Tuning a nanobody against a putative thiol-disulfide isomerase

This site asked a binder to cover exposed methionine and aromatic side chains while accommodating charges of both signs and a stretch of loop backbone. Burying the greasy part without stranding the polar groups was the chemical problem. The target was a putative thiol-disulfide isomerase from Gammaproteobacteria, possibly a single domain of it, and the binder was a 116-residue nanobody. Nothing was measured: the structures were predicted, and each effect came from comparing their computed interface scores.

Target sequence: MKKLILPLMVTALLAGCNETTAVNNKDFSPEQKAQIEKIASQYIIEHPEVLVKASETLQKQQMEKQVQSAKQTVVTYADQLIKDAKTPYVGPKDAKVNVIEFFDYQCMFCSKISPIVKQLEAENPDVKFIFKETPIFASRWEASKYAADMGNWIFAHKGSDLYSKYHNAVFASGKDEGKLTKQDINDIATKLGIDISKFDANNSFEGNFQLFSQLGFQGTPALIVMPTDNVTTDNVHIINGYDPQGLKDAIAEVKSNAK

Starting nanobody: EVQLVESGGGLVQAGGSLRLFCAASGFTLSRDSLAWLRQAPGKRREWVALIFGDDDTFYADSVKDRFTISRDNAKNTVSLQMNSLKPEDTAIYFCARGEGNFFGLWGQGTQVTVSS

A model of the two together, with the target as the first chain:
């Protein structure tokens, strides 16, 4: 009896842990919290544009999370992106800066950026431009697959210079969005002096689709600008779709930091 | 809450004109690439007109010189002026936002019917 009463009083004071728990909330009384909730609710009702701003902030945060995840994937697969000997490129093999383009010859956005990429190659002879054939329209337009396999075959057997001429000639034909035929591709290759009788189509772009999917890309063109060494999420730039100024800015930034 | 809403569809006689509007809500479209696409009954969806983030424009051959896409950043809208309409232009018209050739955000569409 005597021991139980004394511990209960001490326990009641130490069970002021309930009040210590309440102290964690004790910046405001229950009545003050109710007033704050009412004032906040009235403010939102009087200023409904706050909900629009909050929605915009949330969308920006979700987009930033997706971009950061894609950049982490670039870091994880950097060697497959920039050191695959079978992937066509122009520029120095040992360049310190890389531009990677995923594209389909029948994509009108790829056609639109193609002359800009060609100009950037000429302006940046110290940069490696890597061309990942990604015929996302292959199931819809058979010539997308054929053009991609031809491009990879030309690089493998004839090297970078003839690949670049082929690549640029296909885009310069203006035959995108379903207009390209196998005959158009054969004619272009033949005009470049390529013996197409030795051509062997073999789904040479399957690894590019795997990378495209892992990076979360859903459309072409998709471009990455990154250094060769010390790749981090902070020095990788991803350009989705047609953004020539974004591409130019990314090249300049990565070059300035790649010393 | 992020959406595109088309308006301005309806019935029009051949040779007439119609103006479609696409209003963005939940985002500002001043730098996005935007397209009008259409789907006629029993046909595949096809692109019609495109405006890039730099305001350059492209048109499908079937509508070139008859349709004009434009952007109004003050109203957060894109419009499609359709002139010299033909029965073949009858379709549901969709507004879409793209990242290259991927259009991940679509409106519900507005019906355009061109009578002979």
């Amino acid at each position: 009896m005597k021991k139980l009463i004394l511990p209960l009083m001490v326990t009641a004071l130490l069970a002021g842990c309930n009040e210590t728990t309440a102290v964690n909330n004790k910046d405001f009384s229950p009545e003050q919290k109710a007033q704050i909730e009412k004032i906040a609710s009235q403010y939102i009702i009087e200023h409904p544009e706050v909900l629009v701003k909050a929605s915009e902030t949330l969308q920006k945060q979700q987009m930033e999370k997706q971009v950061q995840s894609a950049k982490q994937t670039v870091v994880t697969y950097a060697d497959q992106l920039i050191k695959d000997a079978k992937t066509p490129y122009v520029g120095p093999k040992d360049a310190k800066v890389n531009v990677i383009e995923f594209f389909d010859y029948q994509c009108m956005f790829c056609s639109k950026i193609s002359p800009i990429v060609k100009q950037l190659e000429a302006e940046n002879p110290d940069v490696k431009f890597i061309f990942k054939e990604t015929p996302i329209f292959a199931s819809r337009w058979e010539a997308s697959k054929y053009a991609a396999d031809m491009g990879n075959w030309i690089f493998a057997h004839k090297g970078s210079d003839l690949y670049s001429k082929y690549h640029n000639a296909v885009f310069a034909s203006g035959k995108d969005e379903g207009k390209l035929t196998k005959q158009d591709i054969n004619d272009i290759a033949t005009k470049l002096g390529i013996d197409i009788s030795k051509f062997d189509a073999n789904n040479s772009f399957e690894g590019n689709f795997q990378l495209f999917s892992q990076l979360g890309f859903q459309g072409t063109p998709a471009l990455i600008v990154m250094p060769t060494d010390n790749v981090t999420t902070d020095n990788v730039h991803i350009i989705n779709g047609y953004d020539p100024q974004g591409l130019k800015d990314a090249i300049a930034e990565v070059k300035s930091n790649a010393k | 809450e992020v959406q595109l809403v088309e308006s301005g569809g309806g019935l029009v006689q051949a040779g007439g004109s119609l103006r479609l509007f696409c209003a963005a809500s939940g985002f500002t479209l001043s730098r996005d690439s935007l397209a009008w696409l259409r789907q006629a009954p029993g046909k595949r969806r096809e692109w019609v007109a495109l405006i890039f983030g730099d305001d350059d424009t492209f048109y499908a051959d079937s509508v070139k010189d008859r349709f004009t896409i434009s952007r109004d950043n003050a109203k957060n809208t894109v419009s499609l002026q359709m002139n010299s309409l033909k029965p073949e232009d009858t379709a549901i018209y969709f507004c879409a936002r793209g990242e290259g050739n991927f259009f991940g955000l679509w409106g519900q569409g507005t019906q355009v019917t061109v009578s002979s």

Numbering runs sequentially along each chain and follows no antibody scheme. Every edit was in the nanobody, and each mutant was compared with the parent sequence, meaning the best design up to that point.

The first mutant combined Gly26Arg in CDR1, Leu50Asp in CDR2 and Gly100Thr in CDR3. Leu50 had rested on the target's Met108 and Phe109, while Gly26 grazed target Glu56 and Gly100 grazed target Phe109, Thr220, Pro221 and Gly241. The mutant was far inferior by the score and could not be placed reliably. A carboxylate against two hydrophobic side chains was a plausible culprit, though the edits were not separated.

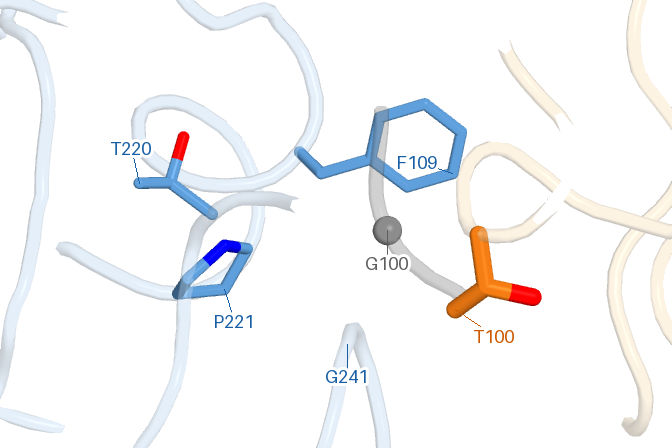
Gly100Thr overlaid on the parent pose near target Phe109, Thr220, Pro221 and Gly241, with the old side chain gray, the new one orange and target residues blue. Throughout, dashed lines are the polar contacts of just the one model drawn; some don't hold up in repeat predictions, and the text doesn't count them.

Phe52Trp enlarged a CDR2 ring that lay against the target's Phe109, Lys112 and Tyr242. It was predicted to impair binding severely. No dependable pose emerged, so poor accommodation of the indole in these surroundings was only a guess.

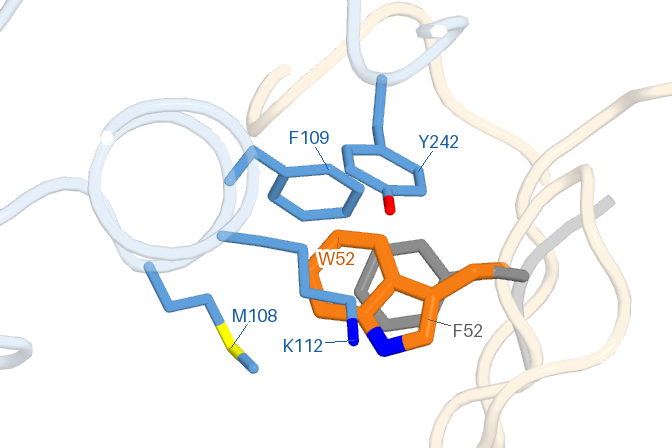
Phe52Trp with target Met108, Phe109, Lys112 and Tyr242.

Asp56Leu replaced the CDR2 carboxylate that formed a salt bridge with target Lys112. By the score this mutant was much inferior, and its placement was uncertain. Leucine is similar in size but cannot pair with an ammonium group, so the charge probably mattered.

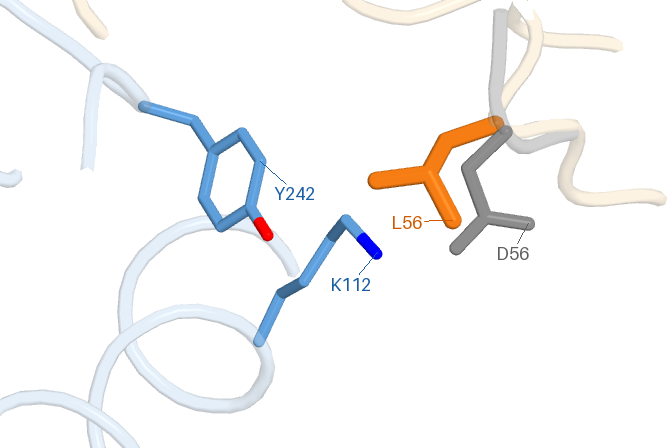
Asp56Leu overlaid on the parent pose beside target Lys112 and Tyr242.

Gly100Asn put a side chain where CDR3 had only skimmed the target's Phe109, Thr220, Pro221 and Gly241. The edit was predicted to improve binding and entered the parent sequence. Asn100 settled against target Gly219 and Thr220. Binder Glu99 left target Asn240 for Gly241 and Tyr242, making a main-chain hydrogen bond with the latter, while binder Asn101 lost some packing. A small amide apparently suited this exposed backbone and helped reseat the loop.

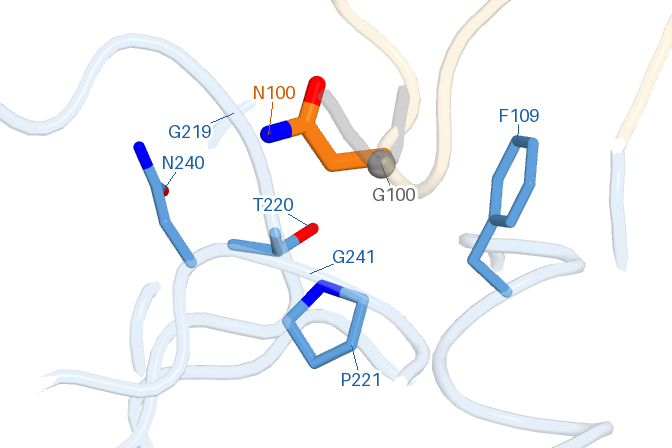
Gly100Asn with target Phe109, Gly219, Thr220, Pro221, Asn240 and Gly241.

Ser33Met in CDR1 came together with Phe52Gln and Asn101Gln. Ser33 had brushed target Phe109, Phe52 had covered Phe109, Lys112 and Tyr242, and Asn101 had touched target Cys107 and Phe137 while hydrogen bonding to Thr220. A large impairment of binding was predicted, with no trustworthy pose. Either losing the ring or lengthening the amide could have disturbed the fit.

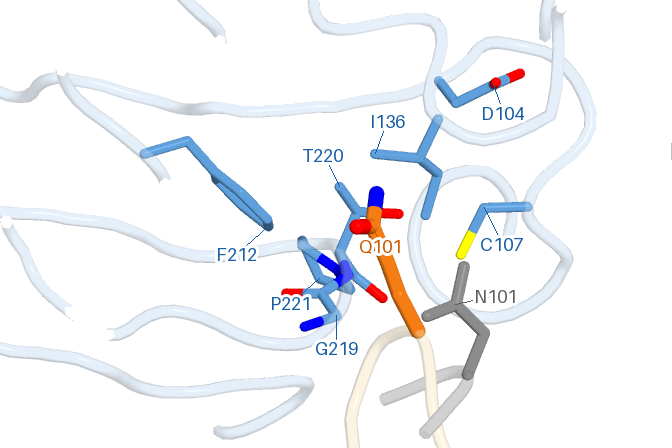
Asn101Gln overlaid on the parent pose near target Cys107, Ile136, Gly219 and Thr220.

Phe52Trp was then tried alone on the Asn100 parent, where the phenylalanine still met target Phe109, Lys112 and Tyr242. The result was far inferior by the score. Trp52 kept those partners and reached target Met108, but binder Leu50 lost its contact with that methionine. The indole may have crowded its neighbour in this background, although that small exchange hardly explained so large a drop.

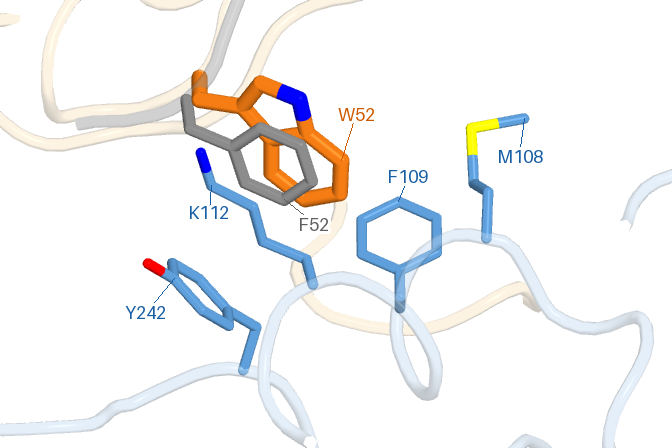
Phe52Trp in the Asn100 background, with target Met108, Phe109, Lys112 and Tyr242.

Ser33Glu, Asp56Lys and Asn101Asp altered charge at three places: the serine near target Phe109, the aspartate paired with Lys112, and the asparagine bonded to Thr220. Together they were predicted to impair binding greatly, and the model found no convincing arrangement. Lysine facing lysine would be repulsive, consistent with the Asp56Leu result, but the two new acids could also have contributed.

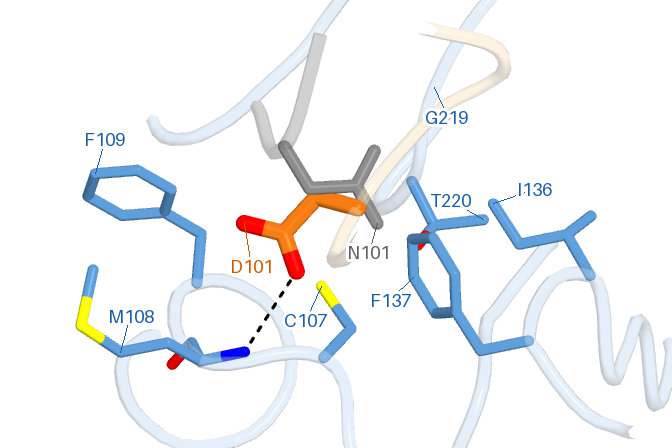
Asn101Asp with target Cys107, Phe109, Phe137 and Thr220.

Ser33Val, Phe52Trp and Asn101Tyr added bulk at the light contact with target Phe109, the ring contact with Phe109, Lys112 and Tyr242, and the hydrogen bonds to Thr220. The score put this mutant far below the parent sequence, and its pose was unresolved. Trp52 alone had already been costly in this parent, so little could be inferred about valine or tyrosine.

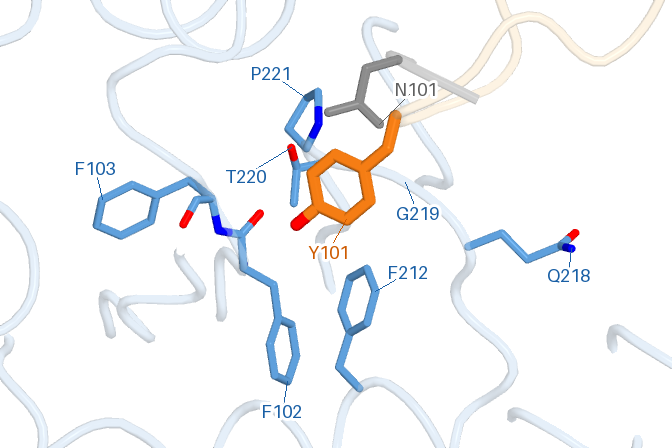
Asn101Tyr overlaid on the parent pose near target Phe212, Gln218, Gly219 and Thr220.

The next mutant carried Arg31Ser in CDR1 with Phe52Trp and Phe58Arg in CDR2. Neither Arg31 nor Phe58 had a persistent target contact in this parent, while Phe52 lay on Phe109, Lys112 and Tyr242. The combination was superior by the score, and all three edits were carried forward. Arg58 lay along target Met108 and formed a salt bridge with Asp176, despite the nearby positive Lys179. Trp52 touched Lys112 and Tyr242, Ser31 stayed free, and binder Asn101 lost its Cys107 contact and one bond to Thr220. Arginine, with an aliphatic stem and a charged tip, plausibly suited the edge of the hydrophobic patch. No single edit could be credited, but the effect of Trp52 evidently depended on its company.

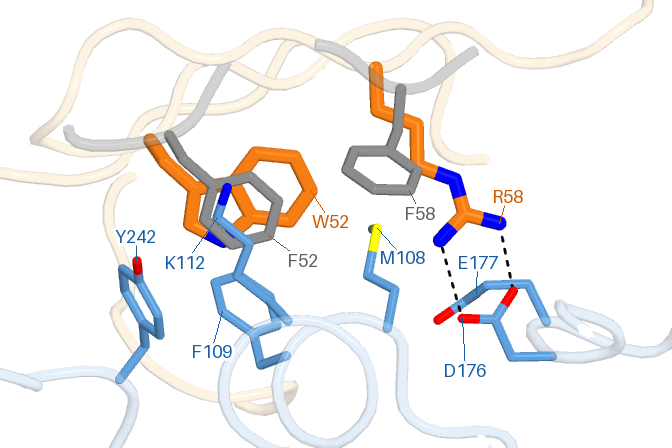
Phe52Trp and Phe58Arg with target Met108, Lys112, Asp176 and Tyr242.

Gly26Asn changed a CDR1 residue that had only fleetingly met target Glu56. Predicted binding was essentially unchanged, and the parent sequence stayed. Asn26 found no lasting partner, as might be expected at the periphery, and a new hydrogen bond from binder Trp47 to target Glu177 brought no net benefit.

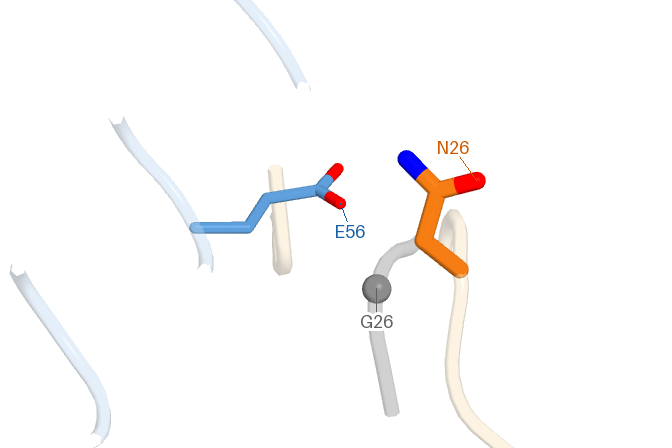
Gly26Asn with target Glu56.

Asn101Phe removed an amide from a residue that touched target Phe137 and hydrogen bonded to the Thr220 backbone. It was predicted to impair binding. The ring lay on target Met108 and Phe137, but the bonds to Thr220 vanished, and binder Asn100 lost touch with that threonine too. Although Trp47 again reached target Glu177, position 101 itself had gained no polar partner in exchange, which probably accounted for the cost.

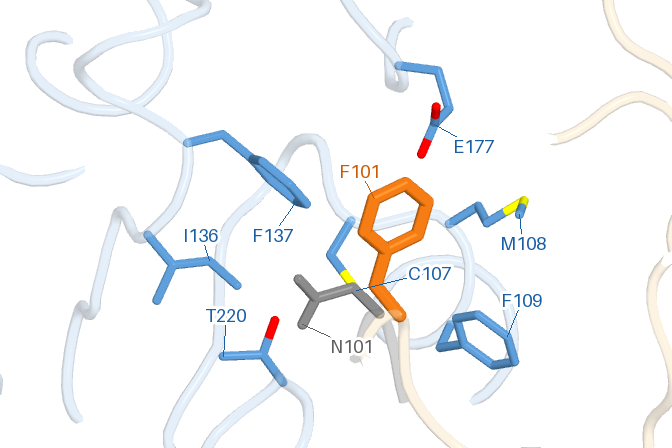
Asn101Phe with target Met108, Phe137, Glu177 and Thr220.

Gly26Asp, Leu50Phe and Asn101Asp changed the glycine near target Glu56, the leucine on Met108 and Phe109, and the asparagine at Phe137 and Thr220. This mutant proved inferior by the score. Asp26 made no stable contact, Phe50 kept the leucine's partners, and Asp101 still bonded to Thr220 while lying against target Cys107, Phe109 and Phe137. Partly burying a charge may have been expensive, but the contacts did not single out a cause.

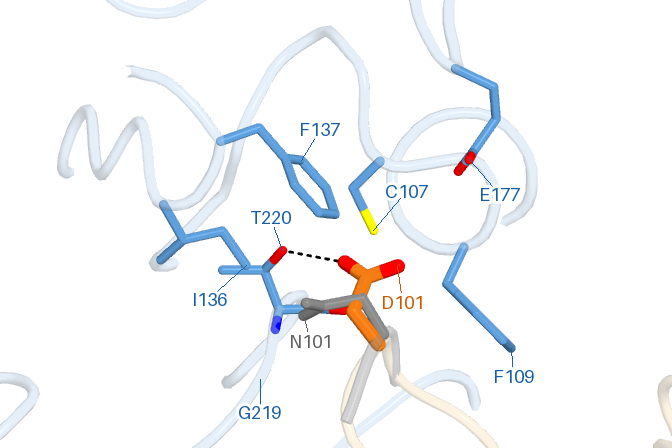
Asn101Asp with target Cys107, Phe109, Phe137 and Thr220.

Glu99Tyr, Asn100Gln and Phe103Leu all fell in CDR3. Glu99 had held the backbone of target Tyr242, Asn100 had touched Gly219 and Thr220 and bonded to Asn240, and Phe103 had rested on Phe109. Binding was predicted to be heavily impaired. The pose shifted, with Tyr99 moving to target Met108 and Glu177, Gln100 to Cys107, Met108, Phe137 and Glu177, and Leu103 out of steady contact. Binder Asn101 also lost its main-chain bond to Thr220. The new contacts apparently did not make up for the loop's lost backbone pairing.

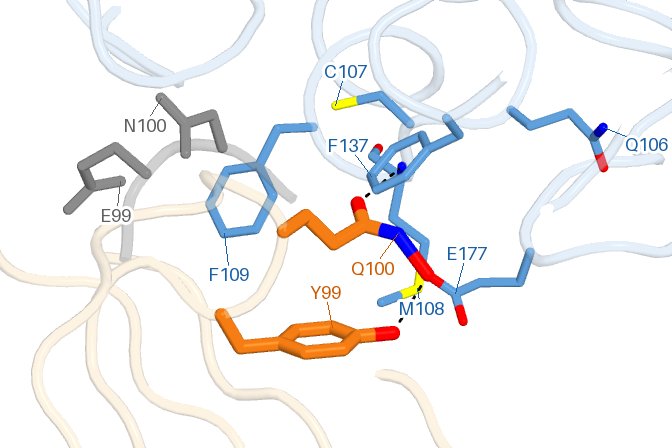
Asn100Gln and Glu99Tyr, with the parent overlaid on the mutant pose, near target Cys107, Met108, Phe137 and Glu177.

Ser33Val, Gly98Met and Phe103Asn came as a set. Ser33 had grazed target Tyr242, CDR3's Gly98 had grazed Phe109, and Phe103 had packed against Phe109. The mutant was superior by the score and became the parent sequence. Val33 now met Phe109 and Tyr242, Met98 lay on Phe109, and Asn103 only skimmed target Gln218, Gly219 and Asn240. Elsewhere, binder Trp52 reached Met108, Trp47 bonded to Glu177 and Asn100 bonded to the Asn240 backbone, while Glu99 lost some packing. Two aliphatic side chains seemed to have taken over the job of covering Phe109, though their separate contributions were unknown.

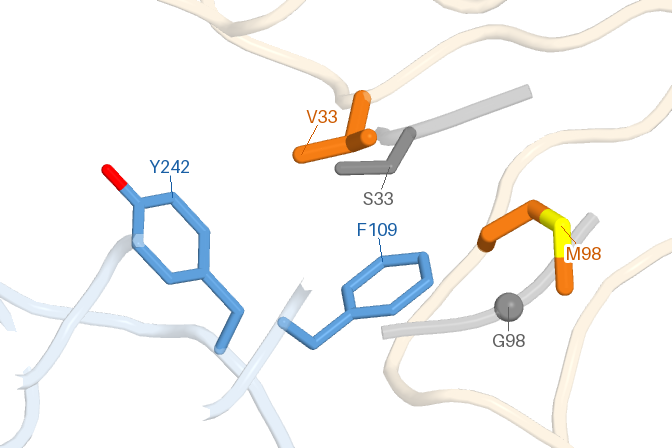
Ser33Val and Gly98Met with target Phe109 and Tyr242.

Asn101His replaced a residue now nestled among target Cys107, Phe109, Phe137, Gly219 and Thr220, with several hydrogen bonds to the threonine. The score was about level, so Asn101 was retained. His101 gave up Thr220, lay on target Met108, Phe109 and Phe137, and hydrogen bonded to Glu177. Binder Phe102 and Asn103 gained contacts while Glu1, Val33 and Asn100 each lost one. Unlike phenylalanine, histidine could take an alternative polar partner, which may explain the even trade.

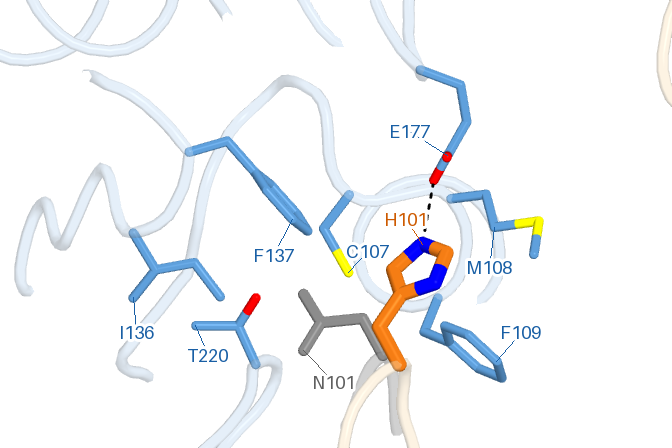
Asn101His with target Met108, Phe109, Phe137, Glu177 and Thr220.

The best design therefore carried Arg31Ser, Ser33Val, Phe52Trp, Phe58Arg, Gly98Met, Gly100Asn and Phe103Asn. It was far superior to the start by the score, and its interface was predicted with confidence.

Final nanobody: EVQLVESGGGLVQAGGSLRLFCAASGFTLSSDVLAWLRQAPGKRREWVALIWGDDDTRYADSVKDRFTISRDNAKNTVSLQMNSLKPEDTAIYFCARMENNFNGLWGQGTQVTVSS

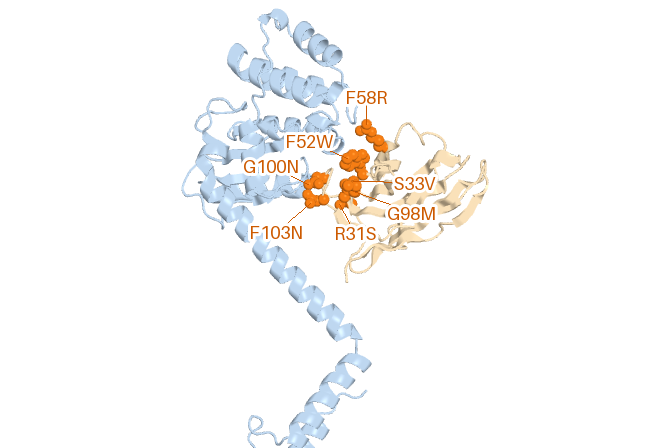
The final complex, with the target pale blue, the nanobody pale orange and side chains that differ from the start as orange spheres.

The predictions favored hydrophobic cover for the target's Met108, Phe109 and Tyr242, supplied by binder Val33, Trp47, Leu50, Trp52 and Met98. Around that patch they favored complementary charges: binder Asp54 and Asp56 at target Lys112, Arg58 at Asp176, and Asp61 at Lys179. In CDR3 they favored small, neutral amides at 100 and 101, with the main chain of residues 99 and 101 paired to target Tyr242 and Thr220, although histidine was tolerated at 101. They argued against removing the acid at 56, placing a purely hydrophobic ring at 101, or introducing Trp52 on its own. Less certainly, since those edits came in groups, they also disfavored acids against the hydrophobic patch and longer side chains at 99 and 100.